The target, a putative Se/S carrier protein-like domain-containing protein from Carnobacteriaceae (possibly just one domain of it): MINRQHYGILVFESSSAASQAEIKMTEKNWSCRLIPIPEQLSAGCGLVLQLSVGDLKEIKTFITKEAISCDGIYEVKVSKERKKTVSPWKQ

The starting binder, a 124-residue nanobody: DVQLVESGGGLVQPGGSLRLSCAYSGSSFSPFLMDWYRQAPGKERELVAGIYSKLGSTADSTNYADSVKGRFTISRDSAKNTVYLQMNSLKPEDTAVYYCNAIFIGGGEVYRYWGQGTQVTVSS

The predicted pose of the binder on its target:
């Protein structure tokens, strides 16, 4: 369901927060999954929530309404050479 | 296959203490993240505490729900494949089934496993 070459990610204050967010958004029937944080954002280990870019606007509204703390929303594009480009998501 | 077994639940008076354990088996790798969740009757499941190792650090990172900060402590013993939740100053509001959750990373994929739960009842 999620485009592996072009997707959104949500970054949370902790891996536990990302894990909890996956549970909540799956309950709301969004396609989402936990993935390791991209190297472009952090040299360390961590989990982020992968989502469809097309869902990000609705998801932003949901997390604001539910007061779910989110440290950032990004887009990831993967080239045919498998190079990842991570940039802040712009509405 | 990965299995998680919770233990240490029971009946305790307000102000009392319990120590929950979650033992995992079925993997030669340690989980990236271990969380405790709880669910009271008629309520949604909520995160209680989590523990994970940061890359390049020997110290664990921890996270707590606001409702348990200062009262509960999560820790782990990797040699015993076990995570603990020390619960002090227990309140009736802490009454719930407590579930252990483990997150493993393998081959760039993330895998989630749940225990069957252990009942904690705080009653005067």
């Amino acid at each position: 369901m999620i485009n592996r070459q072009h997707y959104g990610i949500l970054v949370f204050e902790s891996s536990s927060a990302a894990s909890q967010a996956e549970i909540k958004m799956t309950e709301k029937n969004w396609s989402c999954r936990l993935i390791p944080i991209p190297e472009q954002l952090s040299a360390g280990c961590g989990l982020v929530l992968q989502l469809s870019v097309g869902d990000l606007k609705e998801i932003k509204t949901f997390i604001t309404k539910e007061a779910i703390s989110c440290d950032g929303i990004y887009e990831v594009k993967v080239s045919k050479e498998r190079k990842k480009t991570v940039s802040p998501w712009k509405q | 296959d990965v299995q998680l077994v919770e233990s240490g639940g029971g009946l305790v008076q307000p102000g009392g203490s319990l120590r929950l354990s979650c033992a995992y088996s079925g993997s030669s790798f340690s989980p990236f993240l271990m969380d405790w969740y709880r669910q009271a009757p008629g309520k949604e499941r909520e995160l209680v505490a989590g523990i994970y190792s940061k890359l390049g650090s020997t110290a664990d990172s921890t996270n707590y729900a606001d409702s348990v900060k200062g009262r509960f402590t999560i820790s782990r013993d990797s040699a015993k494949n076990t995570v603990y939740l020390q619960m002090n100053s227990l309140k009736p509001e802490d009454t719930a089934v407590y579930y252990c959750n483990a997150i493993f990373i393998g081959g760039g994929e993330v895998y989630r496993y749940w225990g069957q739960g252990t009942q904690v009842t705080v009653s005067s």

The site combined a helical face of the target (Ser15, Ser16, Ser19, Gln20, Glu22, Ile23, Glu27), strand residues (Arg33 to Pro36, Leu47) and loop residues (Ser14, Cys45, Gly46). The nanobody met it with all three CDRs, plus framework residues Tyr37, Leu47 and Trp114. Numbering runs sequentially along each chain and follows no antibody scheme. All structures and binding effects here were computed, not measured, and may be mistaken.

Each candidate was made from the best design so far, called the reference, and compared with it. Mutations were always in the binder.

The first candidate, Phe32→Tyr in CDR1, left predicted affinity about the same. The ring still lay against target Cys45 and Leu47, and it gained packing and a hydrogen bond with Ser15 while losing Gly46. That looked like an even trade, and the starting design remained the reference.

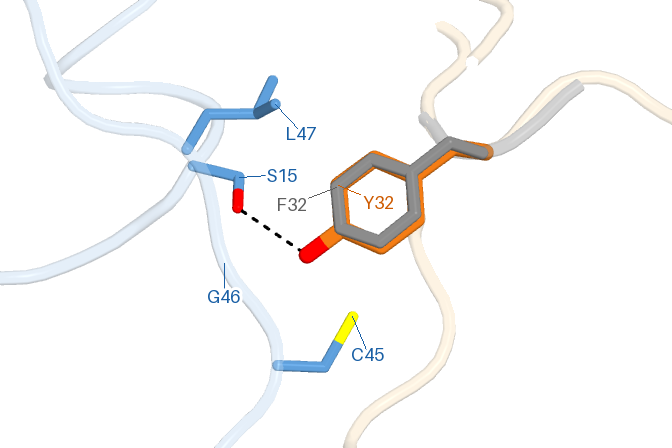
Phe32→Tyr beside target Ser15, Cys45, Gly46 and Leu47, with the old side chain gray, the new one orange and target residues blue. Only one of the repeated predictions is pictured each time, with dashes for its possible hydrogen bonds; the text counts only contacts that most of the models share.

Asp35→Pro/Tyr52→Ser was predicted to diminish binding severely, and no reliable complex emerged. Asp35 in CDR1 had hydrogen-bonded to target Ser16, whereas Tyr52 in CDR2 had no stable contact. Proline cannot make that side-chain bond and constrains the backbone, so it was the likelier culprit, although the pair did not separate the effects.

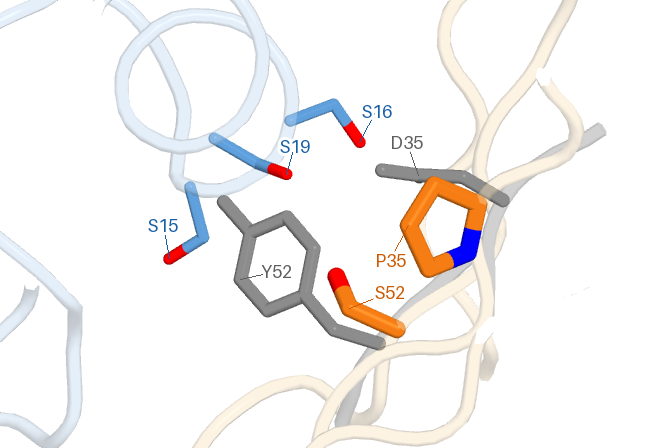
Asp35→Pro/Tyr52→Ser with target Ser15, Ser16 and Ser19.

Leu55→Ile/Gly106→Leu scored above the reference and replaced it. In CDR2, Ile55 kept leucine's contact with target Cys45 and also reached Gly44, while binder Leu33 picked up Ser16. Position 106 in CDR3 had no steady contact either way. Snugger packing or a less flexible CDR3 could have helped, but neither mutation was tested alone.

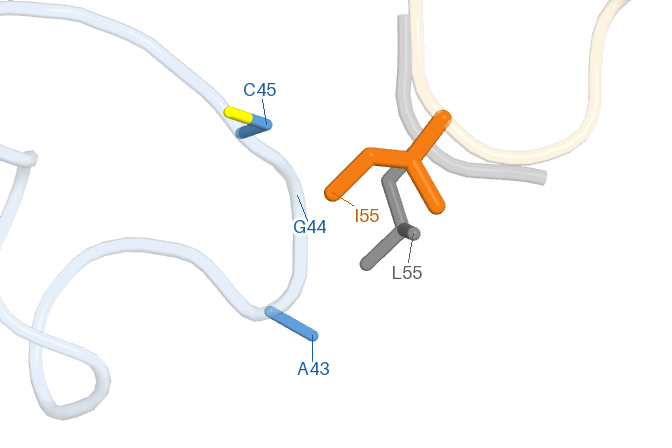
Leu55→Ile near target Ala43, Gly44 and Cys45.

With Ile55→Tyr/Arg112→Lys, predicted affinity was lower. Tyrosine preserved the contacts with target Gly44 and Cys45. Arg112 in CDR3 had formed a salt bridge with target Glu22, hydrogen-bonded to the side chain and backbone of Ser19, and rested against Ile23. Lysine kept only the salt bridge, suggesting that charge could not replace arginine's broad, hydrogen-bonding guanidinium group. Binder Leu33 also lost Ser16.

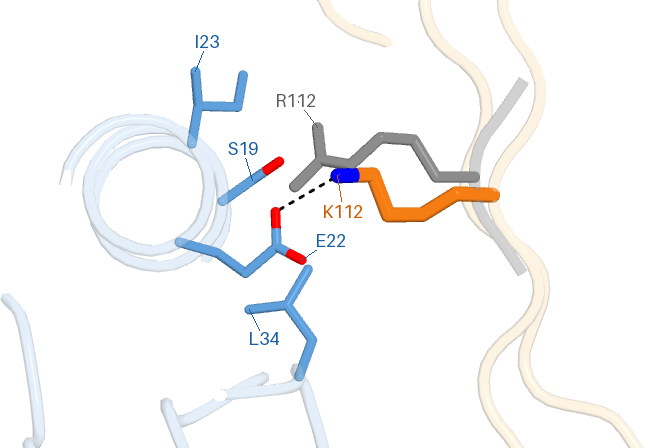
Arg112→Lys with target Ser19, Glu22, Ile23 and Leu34.

Asp35→Asn was computed to be strongly unfavorable, leaving the binder without a dependable placement. Aspartate had both touched and hydrogen-bonded to target Ser16. Asparagine is nearly the same size, but it is neutral and swaps an acceptor oxygen for a donor group, so matching the shape was apparently not enough.

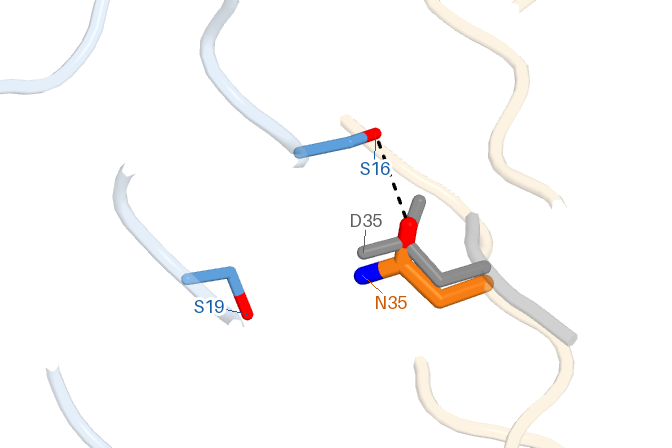
Asp35→Asn near target Ser16 and Ser19.

The single mutation Arg112→Gln was expected to reduce affinity sharply, and the model could not settle on a complex. Glutamine is shorter and uncharged. It could not form the salt bridge to target Glu22 and probably struggled to span Ser19 and Ile23 as arginine had.

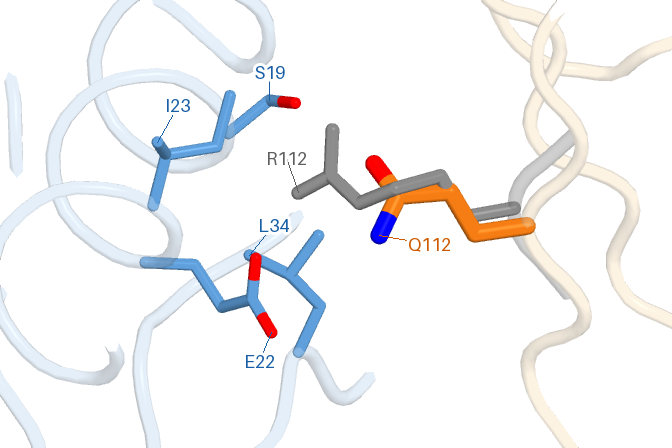
Arg112→Gln with target Ser19, Glu22, Ile23 and Leu34.

Tyr52→Trp/Gly108→Thr/Glu109→Pro/Arg112→Pro scored far below the reference, with no trustworthy binding mode. Tyr52 and Gly108 had only grazed target Ser15 and Pro36, respectively, but Glu109 had paired with target Arg33 and Arg112 with Glu22. Removing those charges while putting prolines into CDR3 offered several possible causes.

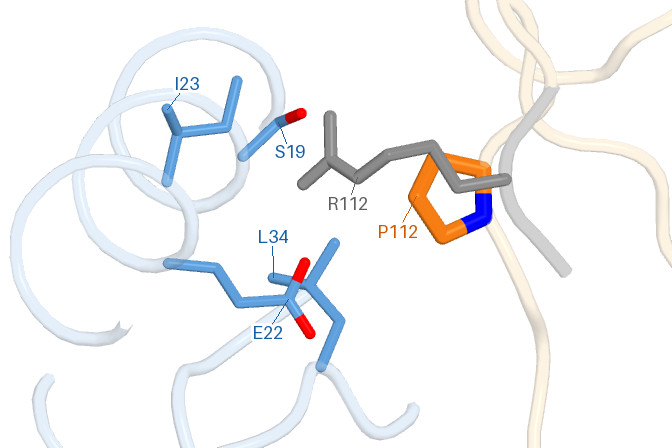
Arg112→Pro, overlaid on the reference's pose, with target Ser19, Glu22, Ile23 and Leu34.

For Val110→Ile/Arg112→Trp, predicted affinity was much lower and the placement uncertain. Val110 in CDR3 had sat against the hydrophobic target stretch Leu34, Ile35 and Pro36, which isoleucine could plausibly suit. Tryptophan, rigid and uncharged, seemed a poor partner for Glu22, so this result said little about Ile110 itself.

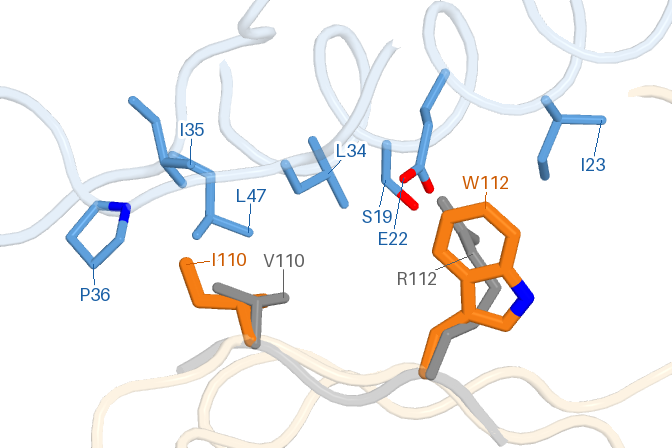
Val110→Ile/Arg112→Trp, overlaid on the reference's pose, with target Ser19, Glu22, Ile23, Leu34 to Pro36 and Leu47.

Asp35→Leu/Arg112→Ile was predicted to diminish binding. Leu35 touched target Ser16 without a hydrogen bond, and Ile112 merely brushed Leu34. Binder Tyr32's predecessor, Phe32, lost Gly46, and Leu33 lost Ser16. Meanwhile, binder Tyr37 gained a hydrogen bond to Ser19 and binder Glu44 reached Glu27. This rearrangement may have softened the loss, but the contacts did not really explain why the pair fared less badly than Asn35 or Gln112 alone.

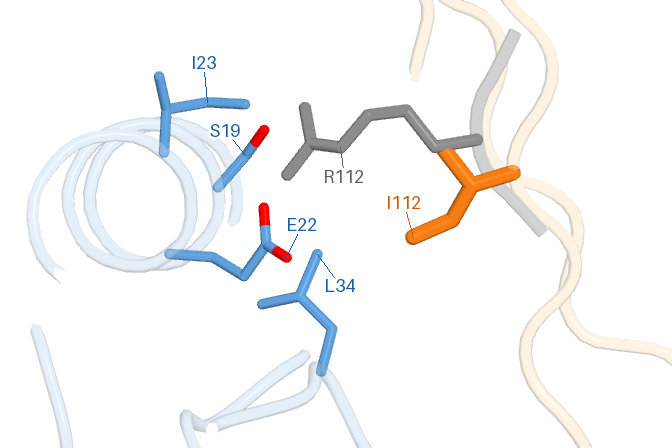
Arg112→Ile with target Ser19, Glu22, Ile23 and Leu34.

Shortening a CDR1 side chain with Leu33→Val was computed to be unfavorable. Valine still touched target Ser15 and Ser16, and contacts even appeared from binder Tyr52 to Ser14 and Ser16 and from Ile103 to Ser19. The contacts gave no clear reason for the drop, though valine may have filled the space less well.

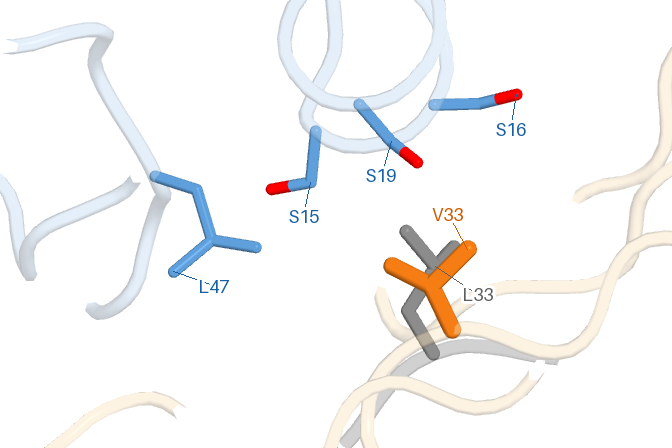
Leu33→Val with target Ser15, Ser16, Ser19 and Leu47.

Met34→Val, the next position in CDR1, was expected to enhance affinity and became the reference. Neither side chain made steady contact with the target. Binder Ile105 actually lost target Leu47, and Val110 lost Ile35 and Pro36. Any benefit was presumably indirect, perhaps through the nanobody's internal packing.

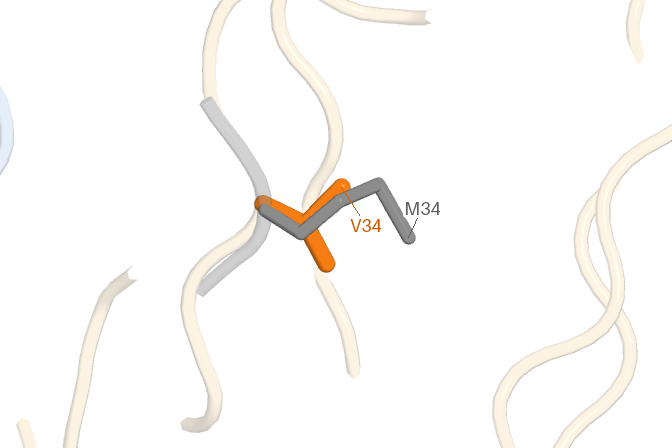
Met34→Val, with no target residue near enough to draw.

Ser53→Ala in CDR2 scored level with the reference and was not kept. Serine's glancing contact with target Cys45 disappeared, binder Tyr52 lost Ser15, and Val110 regained Ile35. The hydroxyl seemed to contribute little.

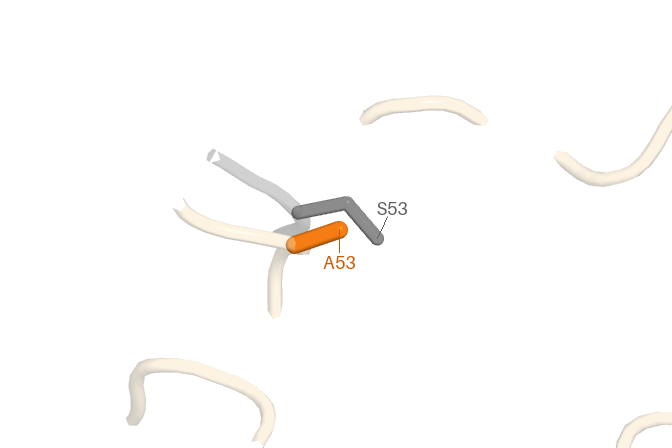
Ser53→Ala, with no target residue within drawing range.

Val110→Tyr/Arg112→Tyr was computed to be highly unfavorable and yielded no convincing complex. A large ring replaced the compact valine against target Leu34, and another replaced arginine's charged group at Ser19 and Glu22. Crowding was possible, but losing the arginine might have been sufficient.

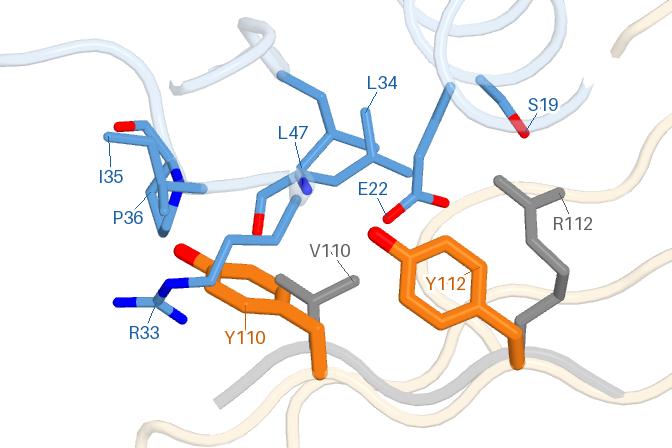
Val110→Tyr/Arg112→Tyr, overlaid on the reference's pose, with target Ser19, Glu22, Arg33 to Pro36 and Leu47.

On its own, Ile55→Tyr made no appreciable difference to predicted affinity, so isoleucine stayed. Both residues rested on target Cys45, and binder Val110 recovered Ile35. The position evidently had room for a ring, which pointed to Lys112 as the cause of the earlier Ile55→Tyr/Arg112→Lys decline.

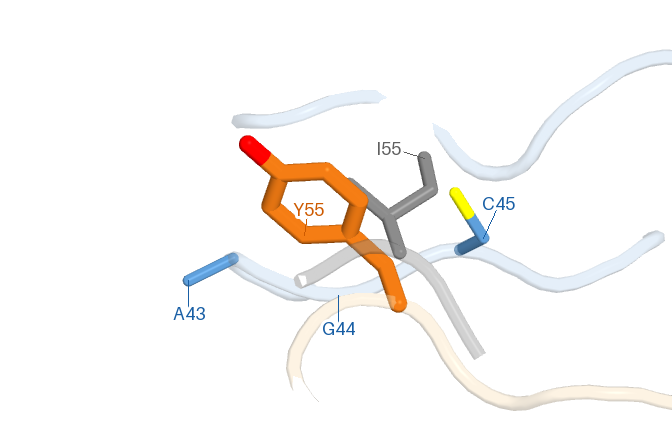
Ile55→Tyr near target Ala43, Gly44 and Cys45.

Val110→Gln/Arg112→Ser was predicted to diminish binding greatly, with no well-defined complex. Glutamine put a polar group where valine had met target Leu34, and serine was probably too short to reproduce arginine's contacts with Ser19, Glu22 and Ile23. Their shares of the loss could not be separated.

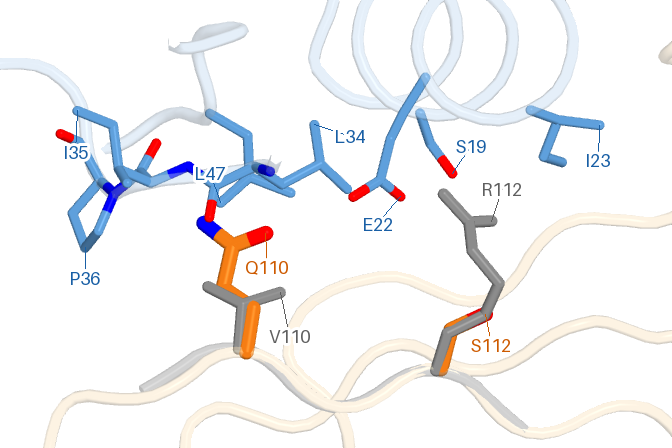
Val110→Gln/Arg112→Ser, overlaid on the reference's pose, with target Ser19, Glu22, Ile23, Leu34 to Pro36 and Leu47.

Leu33→Ile/Gly50→Thr scored below the reference. Thr50 in CDR2 made a hydrogen bond to target Ser16, which glycine had scarcely reached, but Ile33 and Asp35 both lost that serine and Phe32 lost Gly46. Binder Val110 gained Ile35, Pro36 and Leu47 without rescuing the result. Threonine may have displaced a better partner for Ser16, or isoleucine may have fitted poorly at 33, as valine seemed to.

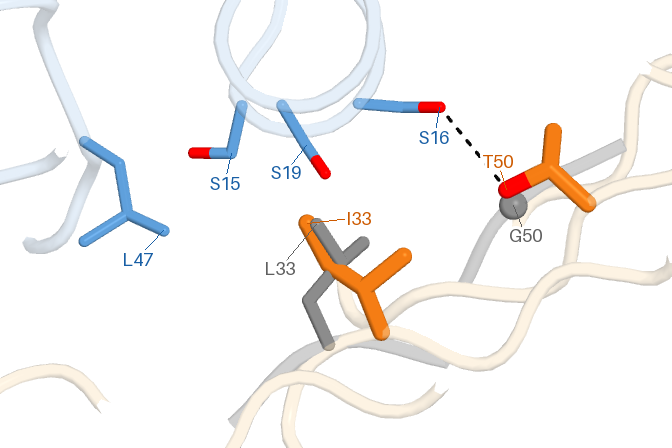
Leu33→Ile/Gly50→Thr with target Ser15, Ser16, Ser19 and Leu47.

Phe32→Tyr/Tyr52→Ser/Phe104→Tyr/Gly107→Asp was predicted to boost binding and became the reference. Tyr32 again gave up target Gly46 for packing and a hydrogen bond with Ser15, while position 52 let go of Ser15. Binder Val110 regained Ile35, and CDR3 positions 104 and 107 had no stable contacts before or after. Tyr32 alone had been neutral in the starting design, so no single mutation could be credited. Ser52 being tolerated here did strengthen the case against Pro35 earlier.

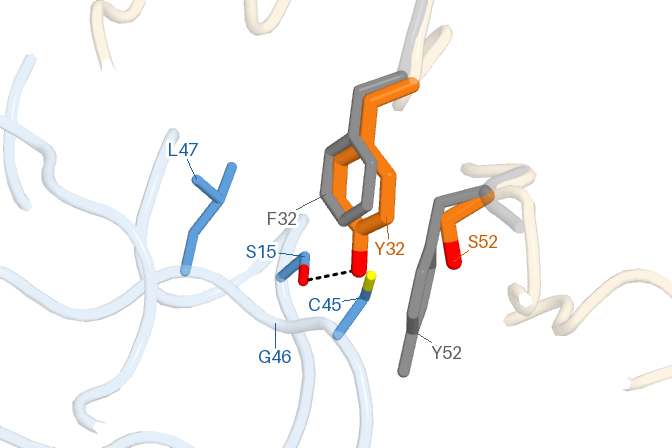
Phe32→Tyr/Tyr52→Ser with target Ser15, Cys45, Gly46 and Leu47.

Asn101→Lys in CDR3 was expected to reduce affinity substantially. Asparagine had only skimmed target Ser19, and lysine formed a hydrogen bond to it. However, binder Arg112 lost its own bonds to Ser19 and its packing on Ile23. The long, positive lysine probably pushed the arginine aside, costing more than it added.

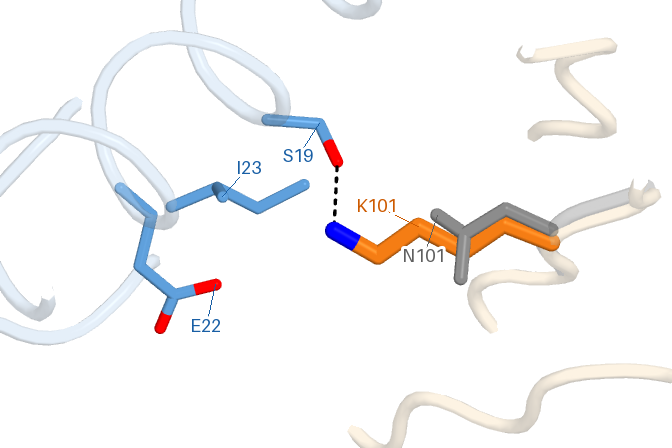
Asn101→Lys with target Ser19, Glu22 and Ile23.

The best design overall carried Phe32→Tyr/Met34→Val/Tyr52→Ser/Leu55→Ile/Phe104→Tyr/Gly106→Leu/Gly107→Asp. It scored far above the start and had a confidently modelled interface.

Its sequence: DVQLVESGGGLVQPGGSLRLSCAYSGSSFSPYLVDWYRQAPGKERELVAGISSKIGSTADSTNYADSVKGRFTISRDSAKNTVYLQMNSLKPEDTAVYYCNAIYILDGEVYRYWGQGTQVTVSS

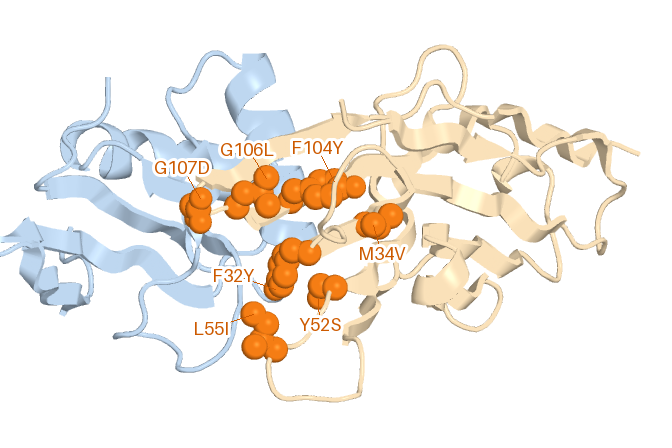
The final complex, with the target pale blue, the binder pale orange and side chains differing from the start as orange spheres.

For this target, the predictions favored two polar anchors on the helix: binder Arg112 at target Ser19, Glu22 and Ile23, and binder Asp35 at Ser16, which framework Asn63 also hydrogen-bonded in the final design. Every candidate that replaced either anchor scored lower, even with lysine or asparagine.

Around them, the favored packing used binder Leu33 against Ser15 and Ser16, an aromatic ring at 32 against target Cys45 and Leu47, and isoleucine or tyrosine at 55 on Cys45. Binder Tyr37, Leu47 and Trp114 covered the helix from Ser16 to Ile23. Val110 met target Leu34 and Ile35, though it was never varied independently of Arg112. Away from the contacts, valine was preferred to methionine at binder position 34.

The predictions argued against beta-branched residues at binder position 33 and against new side chains that compete with the anchors, as Lys101 and possibly Thr50 did. An added hydrogen bond to one of the target's serines was a poor bargain when it displaced Asp35 or Arg112.